Student: The target is an ABM domain-containing protein, or possibly one domain of it: MTDEHPQIVTIFRSRLRPDAEANGYSAMADRMEERARTMPGFREIKTYTAADGERVSIVVFDNRTDHDRWRADPEHRRAQQLGRTDFYSEYSVTVCEQVRHHGFRHVPEPVSAPAPVNDGPDTARDEA

The starting design is an antibody Fv: VH: QVQLQQSRAELARPGASVKMSCKASGYTSTNGLMQWVKQRPGQALEWIGYIFMLDGKTKNNQKFKDKATLTADKSSSTAYMQLSSLTSDDSAVYYCARYEGDEYYWGQGTTLTVSS VL: DIVLTQSPAILSVTPGDSVSLSCRASQSVYHLVHWYQQRSHESPRLLITYTDDLFSGIPSRFSGNGSGTDFTLNINSVETEDFGMYFCQQIVGSSRTFGGGTKLEIK

Predicted complex (target, then binder):
């Protein structure tokens, strides 16, 4: 048998209201990142801002039970309520079970004489 | 049961550096944050900063940015704080505190005395 | 830095009294205030998070309220174990400033 419990990936997309910062958005977002990072099963949080101003947060928990505990956290719920009234003009939440994960990291070579190169155009296929 | 054990009292001269430790024992987790707080005798508490044990990310009070350096060794469940360029104003009790889930633990404090 | 002013500096009471401790911020800190107790010769103890959320294991005689710049810690029917220092902390600014404290002492 393979994996017991898939990791849970939450994708939170949002756009801020013009007065979100005056209403305390940055302070609250910082507190919620802190809270999430202290929850059982927390693995990762990363936030991105697109060129058009849309924000995306990706949060990963080890399993459904730990994700559900975070979702039910009273201060997280209070922050979500404030999001609807004070921070966001729109948002969406997508909760996914992770089916597959793969990563790559390039390690730069030191400056030196060129190494022999195997020129294979079909190398490094990523079948994600 | 989680317990936080801080390193022993330190006596230092002005200009020196010291490195304090805070070790969690009992249940150990890679999650949570370790905070550091300063308290001079008869004074209010001052927040220094924290470190996330999982990935070593830190946040520091700007007042302590050049004074305190926070590090962690998660394999030993130990957080460290190095204080540099000591002055008499650095004489205080330094507490660590661990926040994890619904639990909040404090160490016993480490007393630092800076005297010439 | 956001300054927190606690009042009164000293509050003398008899066990069984109910008391309110004040914390005022120099600018809005929204609801982002924590309350701590420190008994003589002990480490601090977290009582209340986010203005009014009673922390795990804290007796229900403790409560908090407020918003913006004005915050209150309430102790309903003070017990002998409650004497000590009480600090508020704002968690908005990067300094996360504490107030100067209120000493609760026996009359």

Numbering each chain sequentially, how does it sit?

Tutor: It lies across an arginine-rich helical surface. VH covers the target's E34, R35, R37, T38 and the following loop. VL covers N23 through R31 and reaches E75 and R78 on another helix. All structures and outcomes here are computed, not measured, with effects judged at the predicted interface.

Student: VH N31 hydrogen-bonds to the target's M39 backbone, and VH L54 rests against its F42. What do N31V and L54E do together?

Tutor: The predicted effect is strongly negative, and the mutant has no reliable pose. Valine's side chain cannot hydrogen-bond, and glutamate may suit a phenyl ring poorly, but their effects cannot be separated.

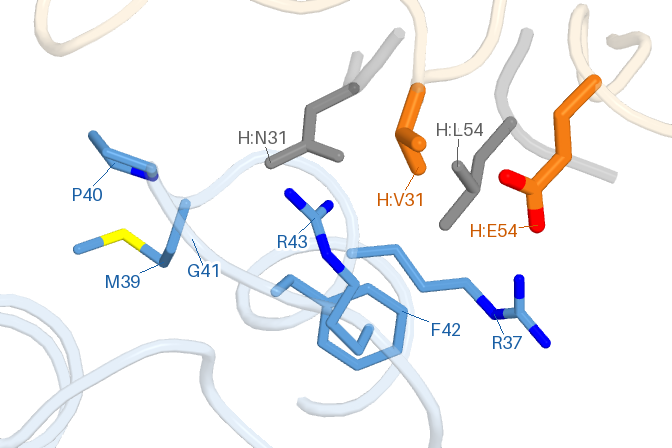
VH N31V and L54E overlaid on the earlier pose near target M39 and F42, with old side chains gray, new ones orange and target residues blue. Dashes in these pictures mark polar contacts in a single prediction; the text follows the consensus of the predictions, so the two can differ.

Student: VL V92 only grazes the target's A27 and R31. What about V92Y?

Tutor: Computed binding drops sharply. The complex cannot be placed with confidence, so no contacts explain why.

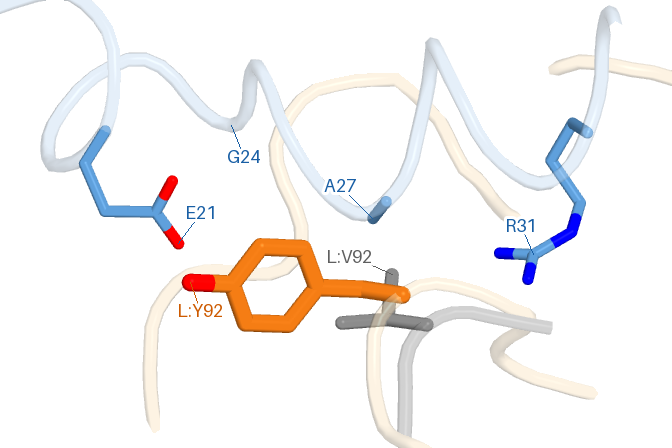
VL V92Y with target G24, A27 and R31.

Student: VL Y30 lies against the target's N23 and G24. How does Y30Q fare?

Tutor: It is predicted to bind much more weakly. Glutamine just skims those residues, while VL H31 loses the target's M28 and VL L32 loses its R31. Nonpolar packing at position 30 may steady the whole loop.

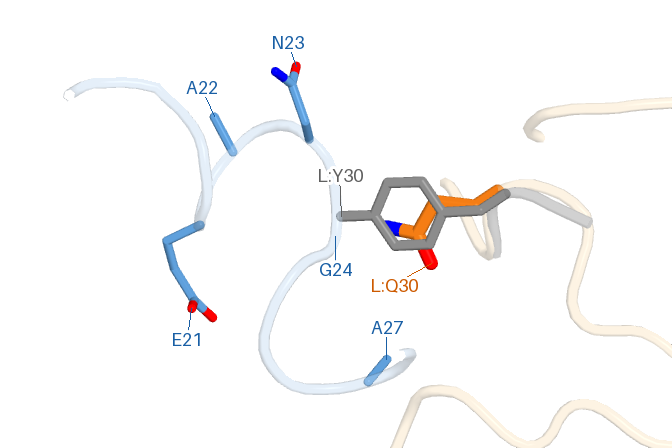
VL Y30Q with target N23, G24 and A27.

Student: Take VH G32L and L54F with VL H31N and Y50A. On the target, G32 brushes R37 and T38, L54 meets F42, and H31 meets M28 and R78. Y50 contacts R31 and E75, with a backbone hydrogen bond to R78.

Tutor: Computed binding goes down. The new leucine finds no stable contact, the phenylalanine and asparagine touch only lightly, and the alanine keeps just E75. Lost packing is a plausible cause, though no mutation is isolated.

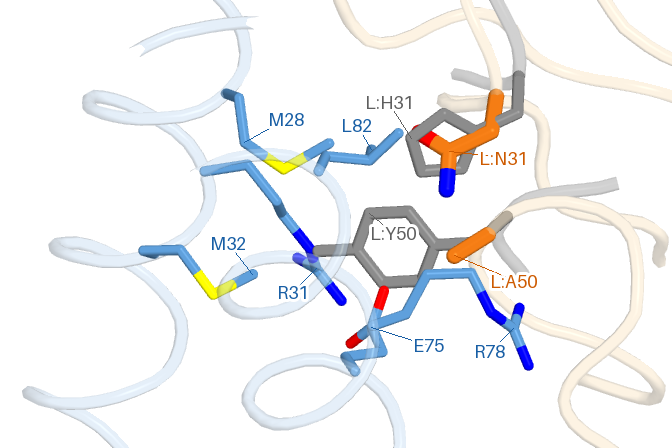
VL H31N and Y50A with target M28, R31, E75 and R78.

Student: What about VH T30N with VL L32I? T30 has no lasting contact, and L32 sits against the target's A27 and R31.

Tutor: The predicted effect is negative. The asparagine stays unengaged, and isoleucine keeps A27 but loses R31. VH G101 also loses its backbone hydrogen bond to the target's T38. Isoleucine's branching may fit less well, but either mutation could contribute.

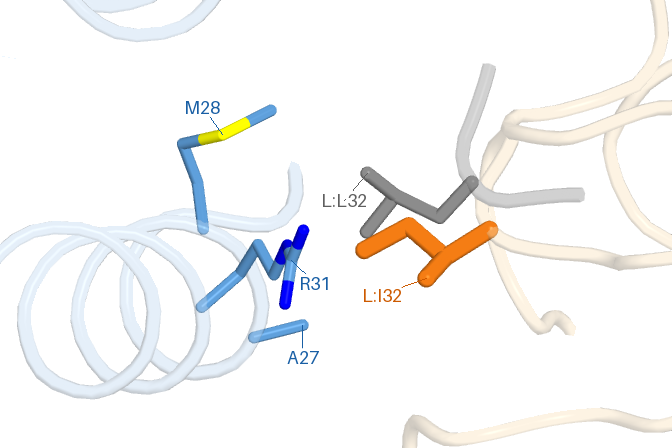
VL L32I with target A27, M28 and R31.

Student: VH G32 lightly touches the target's R37 and T38. What does G32K do?

Tutor: Computed binding falls steeply, leaving no trustworthy pose. Together with the leucine mutant, this suggests little room for a side chain, or a backbone shape that needs glycine.

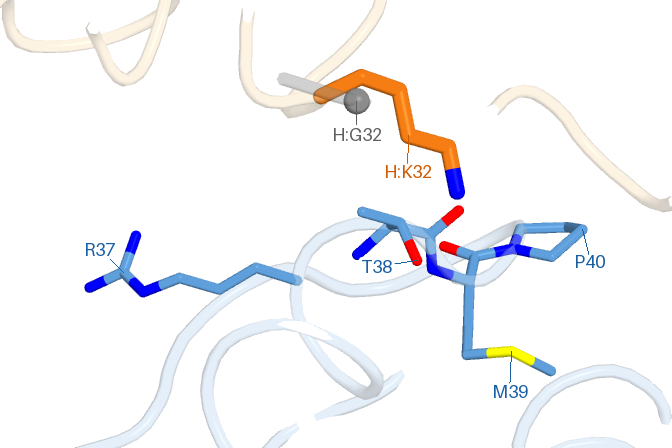
VH G32K overlaid on the earlier pose near target R37 and T38.

Student: And VL Y30K, replacing the ring that covers the target's N23 and G24?

Tutor: The mutant is predicted to bind far more weakly. Lysine keeps only N23, and VL H31 loses both M28 and R78 despite new polar contacts elsewhere. As with glutamine, a flexible polar chain seems to support this loop poorly.

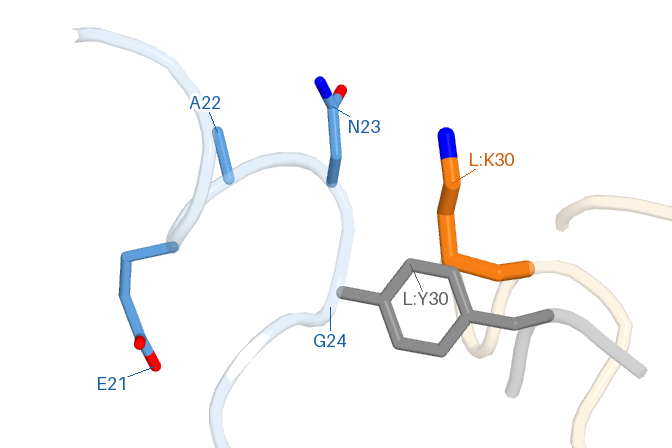
VL Y30K with target N23 and G24.

Student: Consider VH N31W and L33H with VL I91E and R96W. On the target, N31 bonds to M39's backbone, L33 contacts T38, and I91 lies along R31 and hydrogen-bonds to it through the backbone. R96 forms a salt bridge with E34, close to R31.

Tutor: The predicted effect is heavily negative, with no dependable pose. Tryptophans may crowd the interface, and one removes the charge pairing with E34, but no single cause stands out.

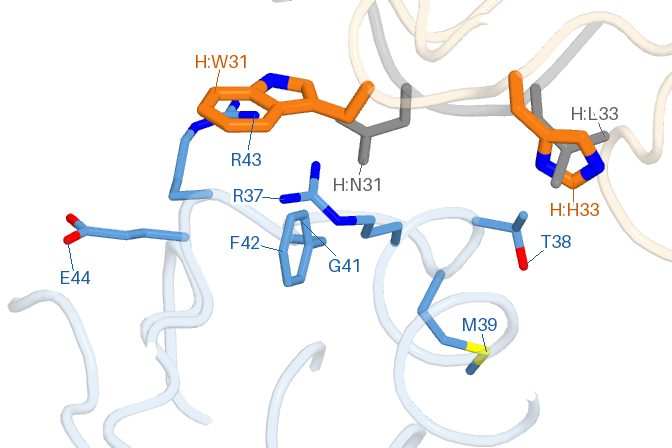
VH N31W and L33H overlaid on the earlier pose near target T38 and M39.

Student: What of VL Y30E with H31N? Y30 covers the target's N23 and G24, and H31 its M28 and R78.

Tutor: Computed binding goes down a long way. Glutamate forms a salt bridge with the target's R31, but the asparagine has no persistent contact, and VL I91 loses its hydrogen bond to R31. The new bridge apparently cannot make up for these losses.

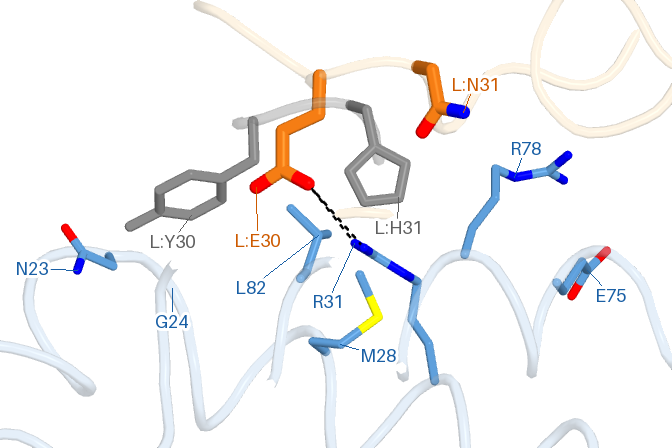
VL Y30E and H31N with target N23, G24, M28, R31 and R78.

Student: VH Y99 hydrogen-bonds to the target's R35. What happens with Y99R?

Tutor: It is predicted to bind more tightly and becomes the best design so far. The arginine lies along R35 and forms a salt bridge with the target's E75, while VL D53 trades its nearness to E75 for a bridge with R78. These pairings probably outweigh the like charge of R35 and the lost contacts of VH G101 with T38 and VL L32 with R31.

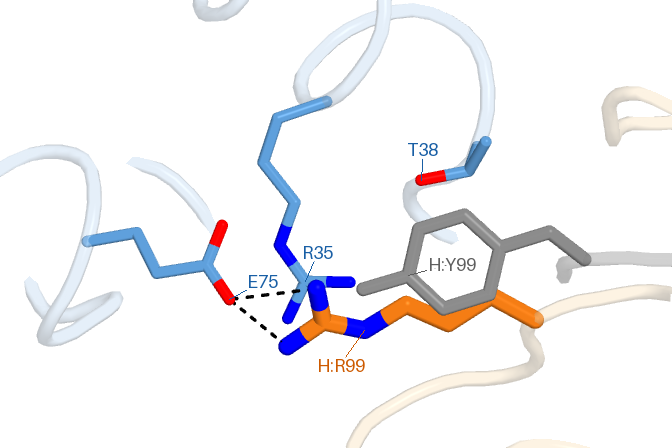
VH Y99R with target R35, T38 and E75.

Student: With Y99R kept, what about VH D102E? D102 forms a salt bridge with the target's R35 but sits near its D73.

Tutor: Computed binding is about the same, so D102 stays. Glutamate merely brushes R35 and P74. Losing an attraction and a repulsion together may roughly cancel.

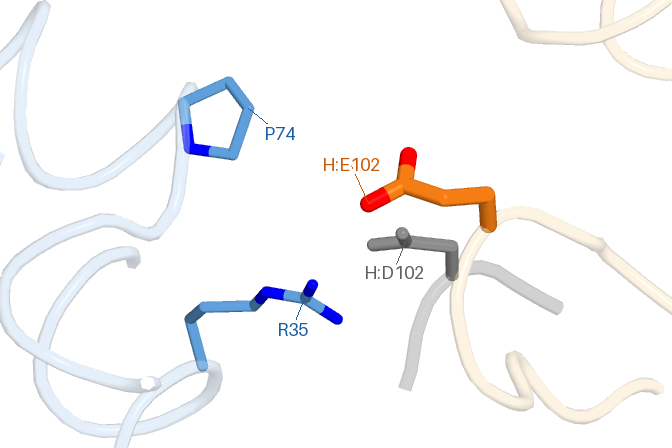
VH D102E with target R35 and P74.

Student: VL T49, in the framework, just reaches the target's E75. How does T49R do?

Tutor: Against the Y99R design, the predicted effect is negative. The arginine forms a salt bridge with E75 but approaches the target's R35, and VL D53 loses its bridge to R78. With VH R99 already pairing with E75, the spot may become too positive.

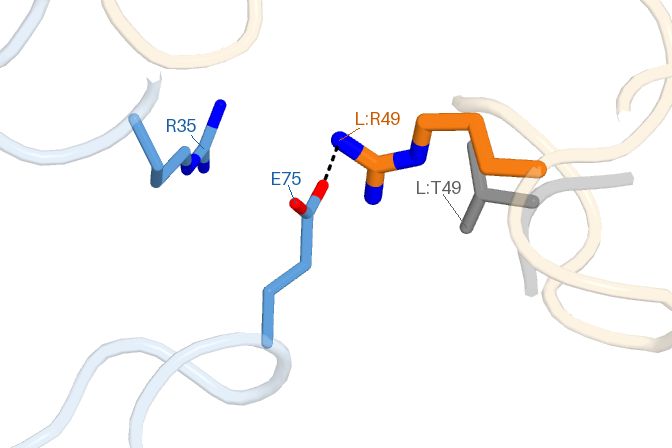
VL T49R with target R35 and E75.

Student: What about VL Y30I with D53I? Y30 rests on the target's N23 and G24, and D53 pairs with its R78.

Tutor: Computed binding goes up, and both join Y99R in the best design so far. I30 preserves the N23 and G24 contacts, I53 nestles against P74, E75 and R78, and VL T49 now hydrogen-bonds to E75. Broader packing seems worth more than the salt bridge, though neither mutation earns the credit alone.

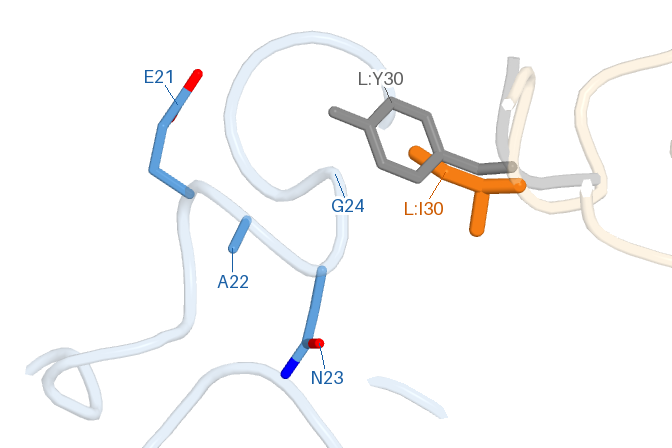
VL Y30I with target N23 and G24.

Student: On that design, take VL H31V, T51A, V92Y and R96K. H31 now contacts the target's L82, T51 has no regular partner, V92 grazes A27 and R31, and R96 pairs with E34 near R31.

Tutor: This mutant is predicted to bind more tightly, and all four are kept. Y92 settles onto G24 and A27, K96 retains the E34 bridge, V31 touches only lightly, and A51 stays clear. VL L32 regains the target's R31, while VL Y50 gives it up and gains packing against R78. V92Y alone fared very badly in the starting design, so its effect appears to depend on its surroundings. Perhaps the smaller I30 leaves it room, but that is not isolated.

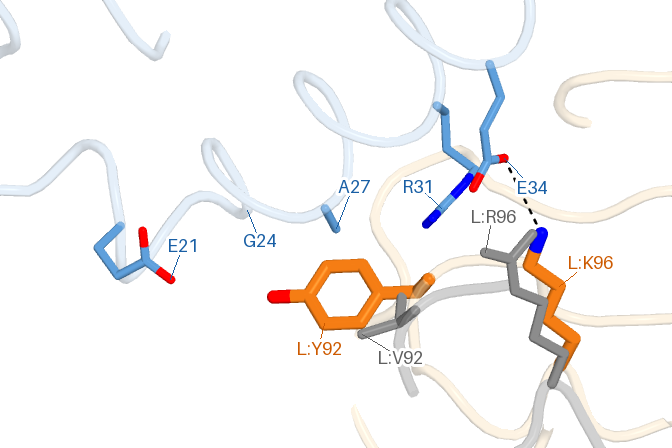
VL V92Y and R96K with target G24, A27, R31 and E34.

Student: Which design is best overall?

Tutor: That last one, with VH Y99R and VL Y30I, H31V, T51A, D53I, V92Y and R96K. It is predicted to bind far more tightly than the start, with a confidently modelled interface.

Its sequence is: VH: QVQLQQSRAELARPGASVKMSCKASGYTSTNGLMQWVKQRPGQALEWIGYIFMLDGKTKNNQKFKDKATLTADKSSSTAYMQLSSLTSDDSAVYYCARREGDEYYWGQGTTLTVSS VL: DIVLTQSPAILSVTPGDSVSLSCRASQSVIVLVHWYQQRSHESPRLLITYADILFSGIPSRFSGNGSGTDFTLNINSVETEDFGMYFCQQIYGSSKTFGGGTKLEIK

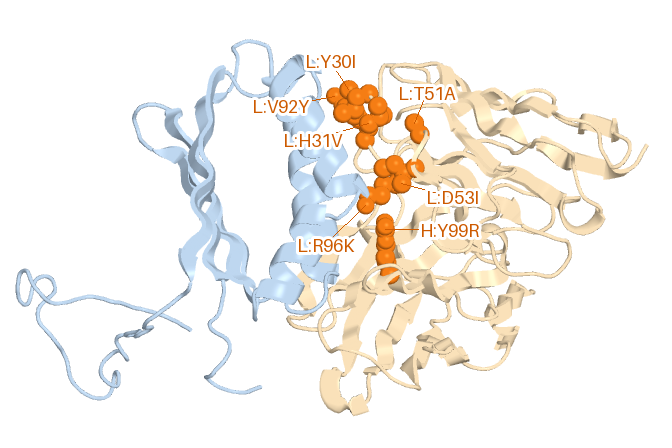
The whole final complex, with the target pale blue, the binder pale orange and side chains that differ from the start as orange spheres.

Student: So what does this target want from a binder?

Tutor: The predictions favor well-placed charges surrounded by packing. Positive side chains at VH 99 and VL 96 pair with the target's E75 and E34. Aspartates at VH 55, VH 102 and VL 52 meet its R37, R35 and R78, although the bridge from VH 102 appears dispensable.

Nonpolar or aromatic side chains suit VL 30 and, in the right surroundings, VL 92, by the target's G24. VL L32, Y50, I53 and I91 cover the area from A27 to M32 and around E75 and R78. In VH, L33, Y50 and F52 hold T38, E34 and R37, while N31 hydrogen-bonds to the following loop's backbone.

The predictions argue against polar or charged replacements at VL 30, bulk in place of VH G32, a further arginine beside the target's R35 and E75, and salt bridges gained at the cost of neighboring contacts.